Student: The target is the core-binding domain of the tyrosine recombinase XerD from Neisseria meningitidis.

Target sequence: MEEGLIDRLLETLWLDRRLNQNTLNGYRRDLEKIARRLSQSGRMLKDADEADLAAAVYVDGEQRSSQARALSACKRLYIWME

Starting nanobody: QLQLQESGPGLVKPSETLSLTCTVSGGSSRFYLFDWGWIRQPPGKGLEWIGDIEAPRITNYNPSLENRVTISVDTSKNQFSLKLSSVTAADTAVYYCARLLKEGGGGIEIPVRGQGTLVTVSS

Folding the sequences together gives this model.
Amino acid sequence: MEEGLIDRLLETLWLDRRLNQNTLNGYRRDLEKIARRLSQSGRMLKDADEADLAAAVYVDGEQRSSQARALSACKRLYIWME
Amino acid sequence: QLQLQESGPGLVKPSETLSLTCTVSGGSSRFYLFDWGWIRQPPGKGLEWIGDIEAPRITNYNPSLENRVTISVDTSKNQFSLKLSSVTAADTAVYYCARLLKEGGGGIEIPVRGQGTLVTVSS
Repeated sequence: MEEGLIDRLLETLWLDRRLNQNTLNGYRRDLEKIARRLSQSGRMLKDADEADLAAAVYVDGEQRSSQARALSACKRLYIWME
Repeated sequence: QLQLQESGPGLVKPSETLSLTCTVSGGSSRFYLFDWGWIRQPPGKGLEWIGDIEAPRITNYNPSLENRVTISVDTSKNQFSLKLSSVTAADTAVYYCARLLKEGGGGIEIPVRGQGTLVTVSS
């Protein structure tokens, strides 16, 4: 399940001590939200392409700052998975 | 594993345009998501950030070079490029392409970069 993947990423980032806990909590919420949206179309974070991510991140009624944080979290996940 | 490879002429005449391409292979297929940039290291000097391109295709250039720099991307080929016009001997350096991560507080992290390519500006 992607939840375990998210947990491992956030633990790694926490141990690196470059991000505070509020940011990490935000990343968790963002990644879990994006994962839920992707699953509605049969996709996972690890499999999402550009269109999948755009649809999952840029949702009407959400603030631009929340969208930017979600993208940052996705970037961190994908780099870590390499 | 993610790999970046610089390609282009190693010798450029003064006043001409330096042109390099970075091909991104391996790793994530999410080329469109990340920030891609160019840095250089003149002989005996430190690294100098040249510029980058970030989603949604916003270019950011070093102010000292911005009049001469163009960075572009071709997402269909997983490539991005540097053009530096009107070069002089001062532009002789090792040029690196890189995937950049920008942090709050103004920091720039370079998680992956190419091996670098020497470009000499000489007659």

Tutor: Every structure and every effect on binding here is a computational prediction, not a measurement.

Student: Is the Y32K, L33K, R99V variant predicted to be a stronger binder?

Tutor: No, weaker. Val99 touches target Ile79 but cannot replace Arg99's salt bridge to target Glu82. Lys32 loses a hydrogen bond to target Glu50, and Lys33 leaves target Lys75 for Ala48. The binder shifts, so no single mutation can be blamed, and the start remains our reference.

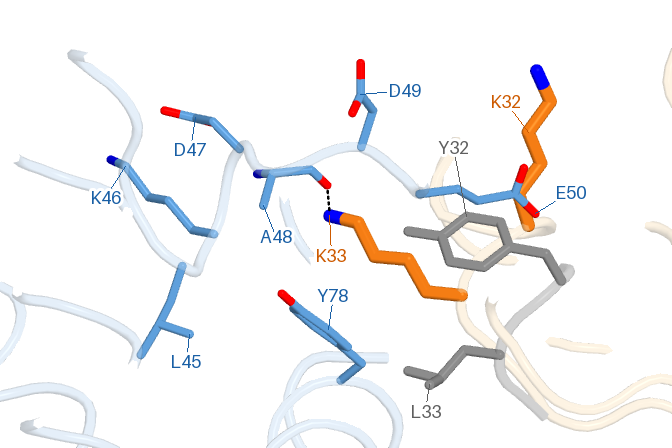
L33K and Y32K near target Ala48, Glu50 and Tyr78, with old side chains gray, new ones orange and target residues blue. Each close-up shows one of several predicted models, with close polar atoms joined by dashes; the text goes by what most predictions agree on, which may be fewer bonds.

Student: Is Y32R with L101I likely to strengthen binding?

Tutor: No, the pair is predicted to be neutral, and the reference stays. Arg32 forms a salt bridge with target Glu50, while Ile101 keeps target Arg76 and Ile79 but loses Lys75. Gains and losses may cancel.

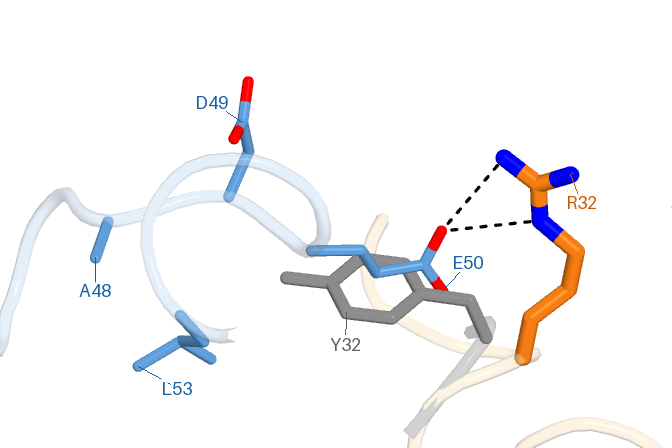
Y32R near target Asp49 and Glu50.

Student: Were the binder to carry L33S, R99W and L101F, how would it fare?

Tutor: Far worse than the reference, by prediction. No reliable pose emerges. Removing a packing leucine and a salt bridge while adding two bulky rings may spoil the fit.

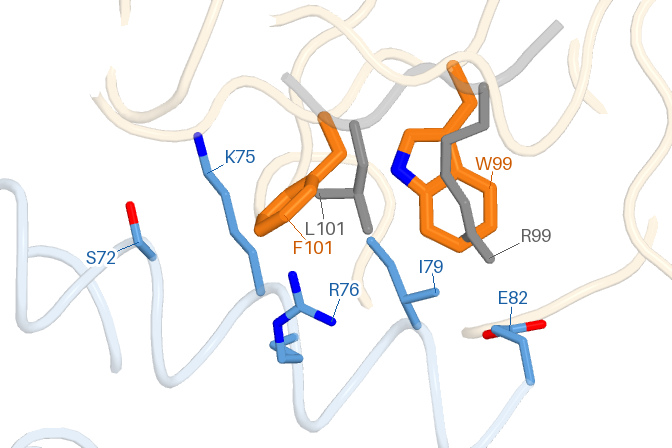
L101F and R99W near target Arg76, Ile79 and Glu82.

Student: Is the L101E, E109D variant a stronger binder?

Tutor: No, the prediction is that it's probably weaker. Glu101 only grazes target Ile79, and Asp109 loses the salt bridges to target Arg18 and Arg76. A charge may replace leucine's packing poorly, and aspartate may be too short.

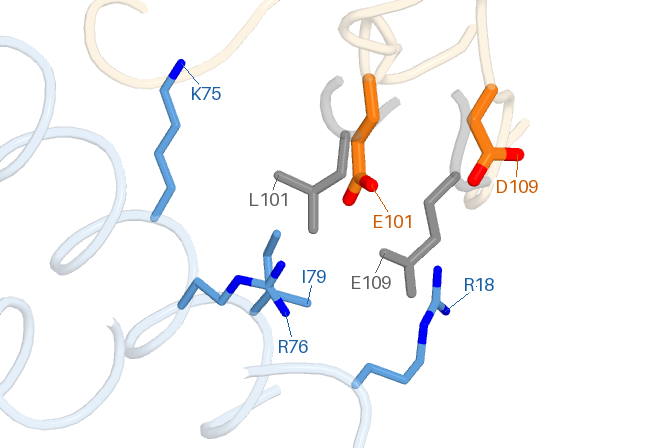
L101E and E109D near target Arg18, Arg76 and Ile79.

Student: Is Y32R alone likely to strengthen binding?

Tutor: Yes, that is the prediction, and it becomes the reference. In CDR1, Arg32 lies against target Glu50 with a backbone hydrogen bond, giving up tyrosine's contact with target Asp49. These contacts don't explain the gain, though a positive charge plausibly suits this acidic patch.

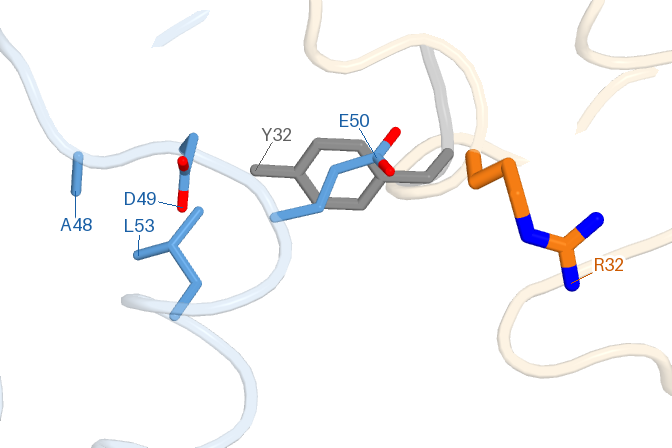
Y32R beside target Asp49, Glu50 and Leu53.

Student: How would the binder fare with R30L?

Tutor: It is expected to do worse than the reference. Arg30 hydrogen-bonds to the backbone of target Lys46 and Ala48. Leucine rests against target Asp49, Glu50 and Tyr78, but its side chain cannot donate those bonds.

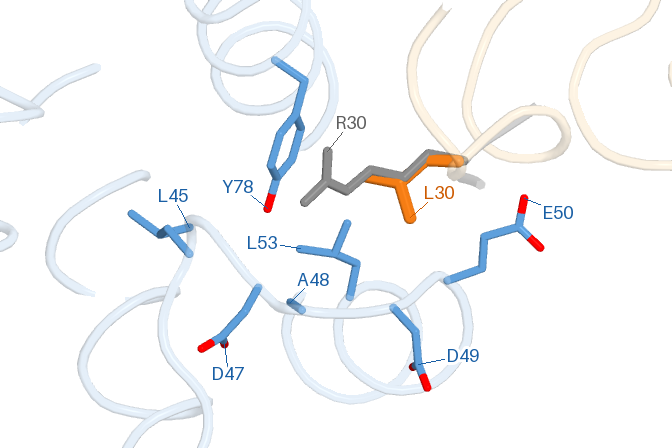
R30L near target Ala48, Glu50 and Tyr78.

Student: Is the R30E variant a stronger binder?

Tutor: No, it is predicted to be far weaker, with no dependable placement. Glutamate cannot donate those bonds either, and the target's nearby acidic residues may repel it.

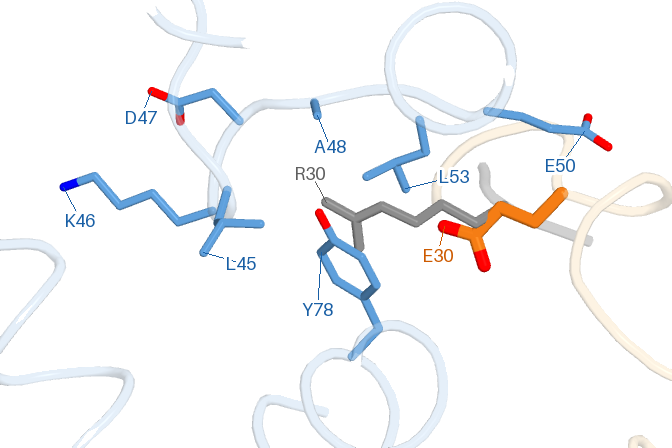
R30E near target Lys46, Asp47 and Glu50.

Student: Is E103D with G104P likely to strengthen binding?

Tutor: Yes, a slight gain is predicted, and both join the reference. In CDR3, Asp103 keeps the hydrogen bond to target Tyr27 and salt bridge to target Arg76, and also touches target Leu19. Pro104 meets target Tyr27 and Arg69, where glycine had no stable contact, and may stiffen the loop. Either mutation could be responsible.

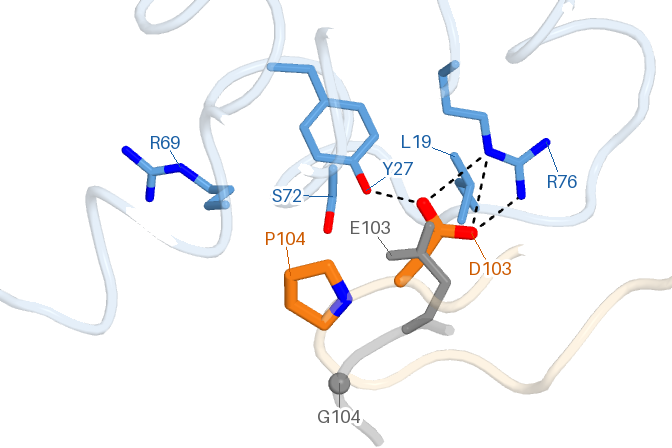
E103D and G104P near target Leu19, Tyr27, Arg69 and Arg76.

Student: Were it to carry R32K and E109V, how would it compare?

Tutor: On par with the reference in predicted binding, so neither is kept. Lys32 loses the salt bridge to target Glu50, and Val109 those to target Arg18 and Arg76. Binder Asp103 picks up a bridge to Arg18, which may compensate.

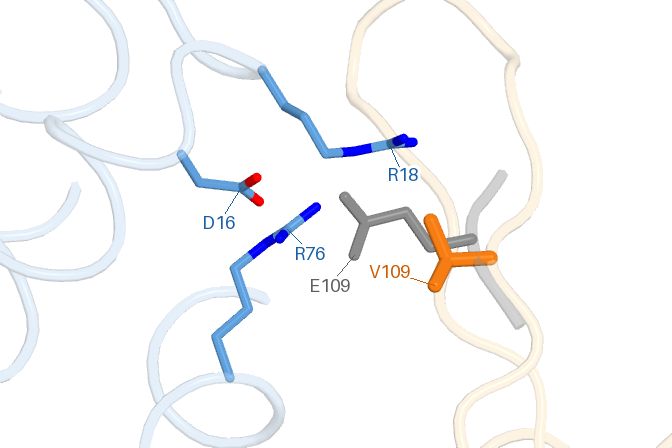
E109V near target Asp16, Arg18 and Arg76.

Student: Is the L33F, E109R variant a stronger binder?

Tutor: No, it is computed to be weaker. Phe33 leaves target Lys75 and Tyr78 for a patch including Leu53 and Tyr58. Arg109 pairs with target Asp16 but brings positive charge close to target Arg18. Either the altered packing or the repulsion could hurt.

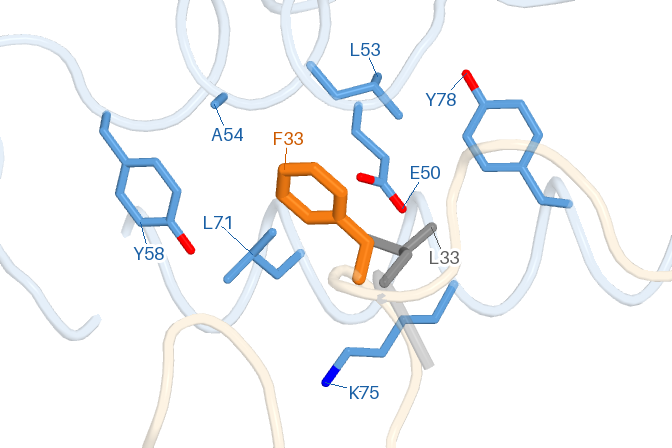
L33F among target Leu53, Tyr58, Leu71 and Tyr78.

Student: Are E54D, L101I and G106S likely to strengthen binding?

Tutor: Yes, predicted binding improves, and all three enter the reference. Position 54 in CDR2 still has no lasting contact, Ile101 touches target Arg76 and Ile79 as leucine did, and Ser106 only brushes target Arg18 and Leu19. The contacts leave this gain unexplained.

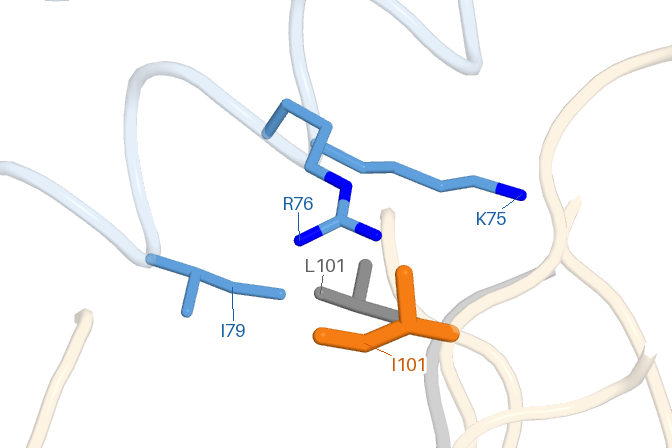
L101I near target Lys75, Arg76 and Ile79.

Student: How would the binder fare with A55S and P56N?

Tutor: It is modelled as level with the reference, which stays. Asn56 gains a hydrogen bond to target Tyr58, while Ser55 sits more loosely against target Leu71 than alanine did, perhaps an even trade.

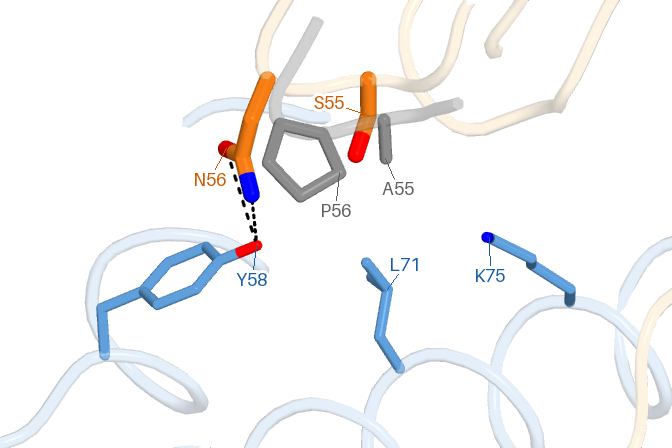
A55S and P56N near target Tyr58 and Leu71.

Student: Is the P104A, E109W variant a stronger binder?

Tutor: No, it is predicted to be far weaker. Ala104 loses proline's packing against target Tyr27, and Trp109 touches target Arg18 but forms no salt bridges. The valine round tolerated losing those bridges, so tryptophan's bulk or the missing proline may matter more.

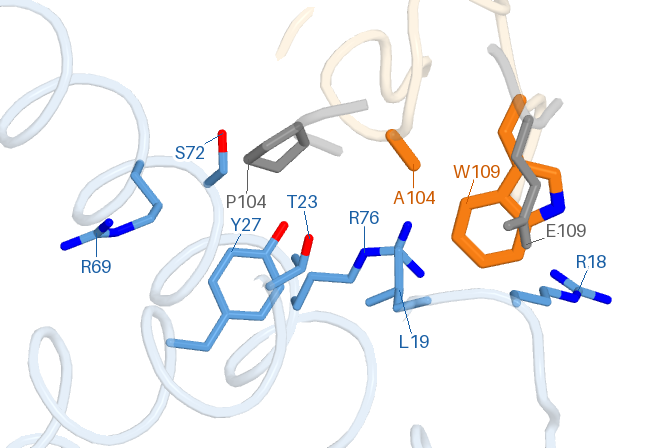
E109W and P104A near target Arg18, Tyr27 and Arg76.

Student: Are F34E, D103L and E109L likely to strengthen binding?

Tutor: No, they are expected to weaken it greatly, and no trustworthy pose remains. Phe34's ring lay against target Lys75, Tyr78 and Ile79, and both replaced acids paired with target Arg76. Losing all this together is presumably too much.

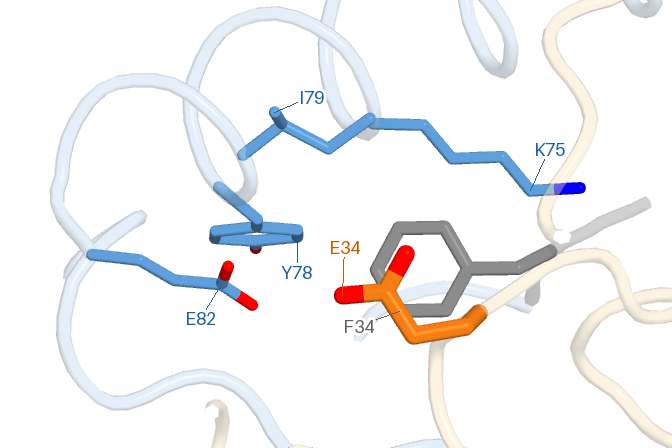
F34E near target Lys75, Tyr78 and Ile79.

Student: Were the binder to carry G27K and R32Y, how would it fare?

Tutor: Probably worse than the reference, as computed. Lys27 finds no steady partner, where glycine skimmed target Glu82. Tyr32 touches target Glu50 and Leu53 but lacks arginine's backbone hydrogen bond, which fits the earlier preference for arginine.

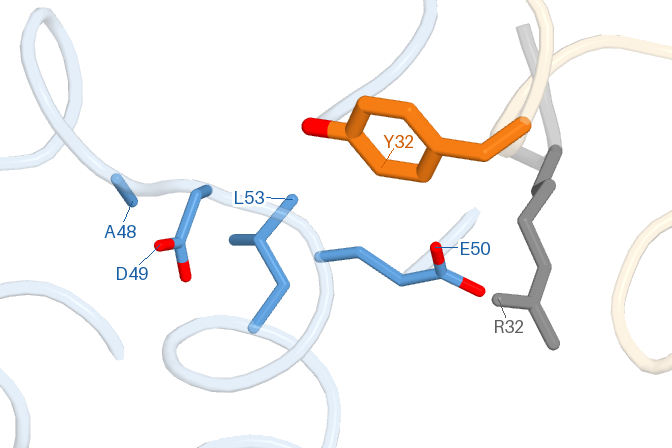
R32Y near target Glu50 and Leu53.

Student: Is the F34Y, A55S variant a stronger binder?

Tutor: Yes, slightly stronger by prediction, and both are kept. Tyr34 retains target Lys75 and Ile79 but loses Tyr78, while Ser55 loosens the contact with target Leu71. The contacts offer no clear reason for the gain.

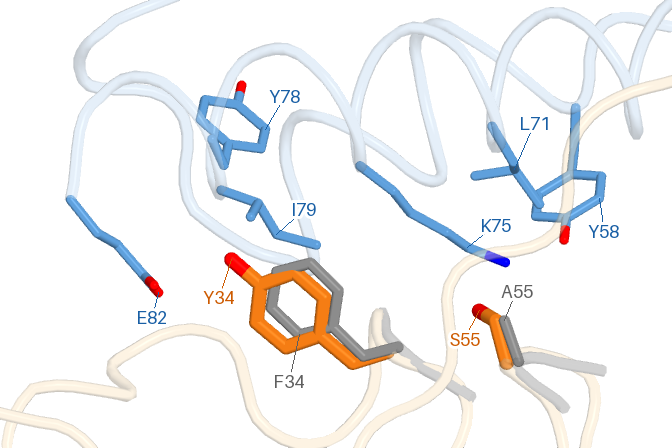
F34Y and A55S near target Leu71, Lys75, Tyr78 and Ile79.

Student: Is R32K with Y34W likely to strengthen binding?

Tutor: No, it is predicted to weaken it. Lys32 loses the salt bridge to target Glu50. Trp34 reaches target Tyr78, while target Lys75 switches its bridge from binder Asp35 to Asp54. R32K appeared in a neutral round, so the larger ring may contribute, but nothing isolates it.

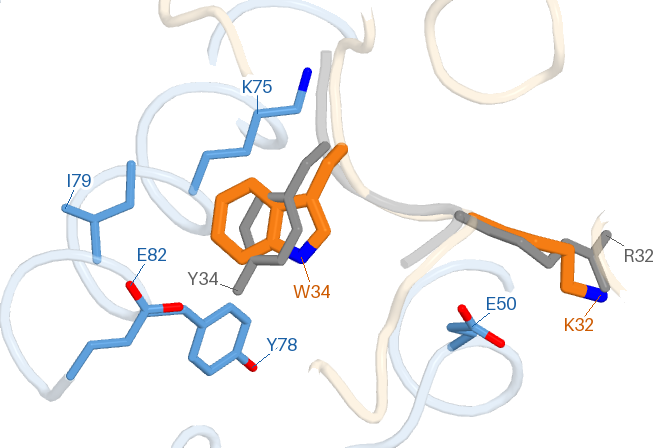
Y34W and R32K near target Glu50, Lys75 and Tyr78.

Student: Which design is best overall?

Tutor: The one carrying Y32R, F34Y, E54D, A55S, L101I, E103D, G104P and G106S. It is predicted to bind far better than the start, with a confidently modelled interface.

Its sequence: QLQLQESGPGLVKPSETLSLTCTVSGGSSRFRLYDWGWIRQPPGKGLEWIGDIDSPRITNYNPSLENRVTISVDTSKNQFSLKLSSVTAADTAVYYCARLIKDPGSGIEIPVRGQGTLVTVSS

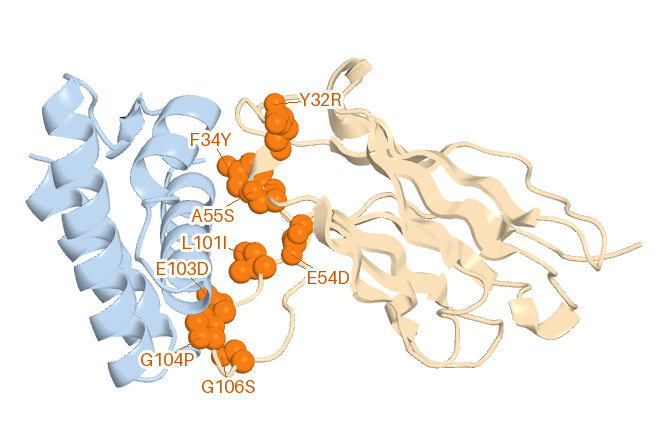
The final complex, with the target pale blue, the binder pale orange and side chains that differ from the start as orange spheres.

Student: What does this target want from a binder?

Tutor: The predictions favor two CDR1 arginines: Arg30 donating hydrogen bonds to the backbone of target Lys46 and Ala48, and Arg32 facing target Glu50. Only these preferences rest on single mutations.

The rest is inferred from combinations. Along the target helix bearing Lys75, Tyr78 and Ile79, the favored binder has leucine at 33, tyrosine or phenylalanine at 34, and isoleucine or leucine at 101. Complementary charges surround that patch: binder Asp35 with target Lys75, binder Arg99 with target Glu82, and binder Asp103 and Glu109 with target Arg76, though Glu109 seems partly dispensable. Binder Pro104 adds packing against target Tyr27.

The predictions argue against leucine and especially glutamate at 30. Less certainly, they disfavor charges or larger rings at 33, 34 and 101, arginine or tryptophan at 109, and removing several packing and charged contacts together.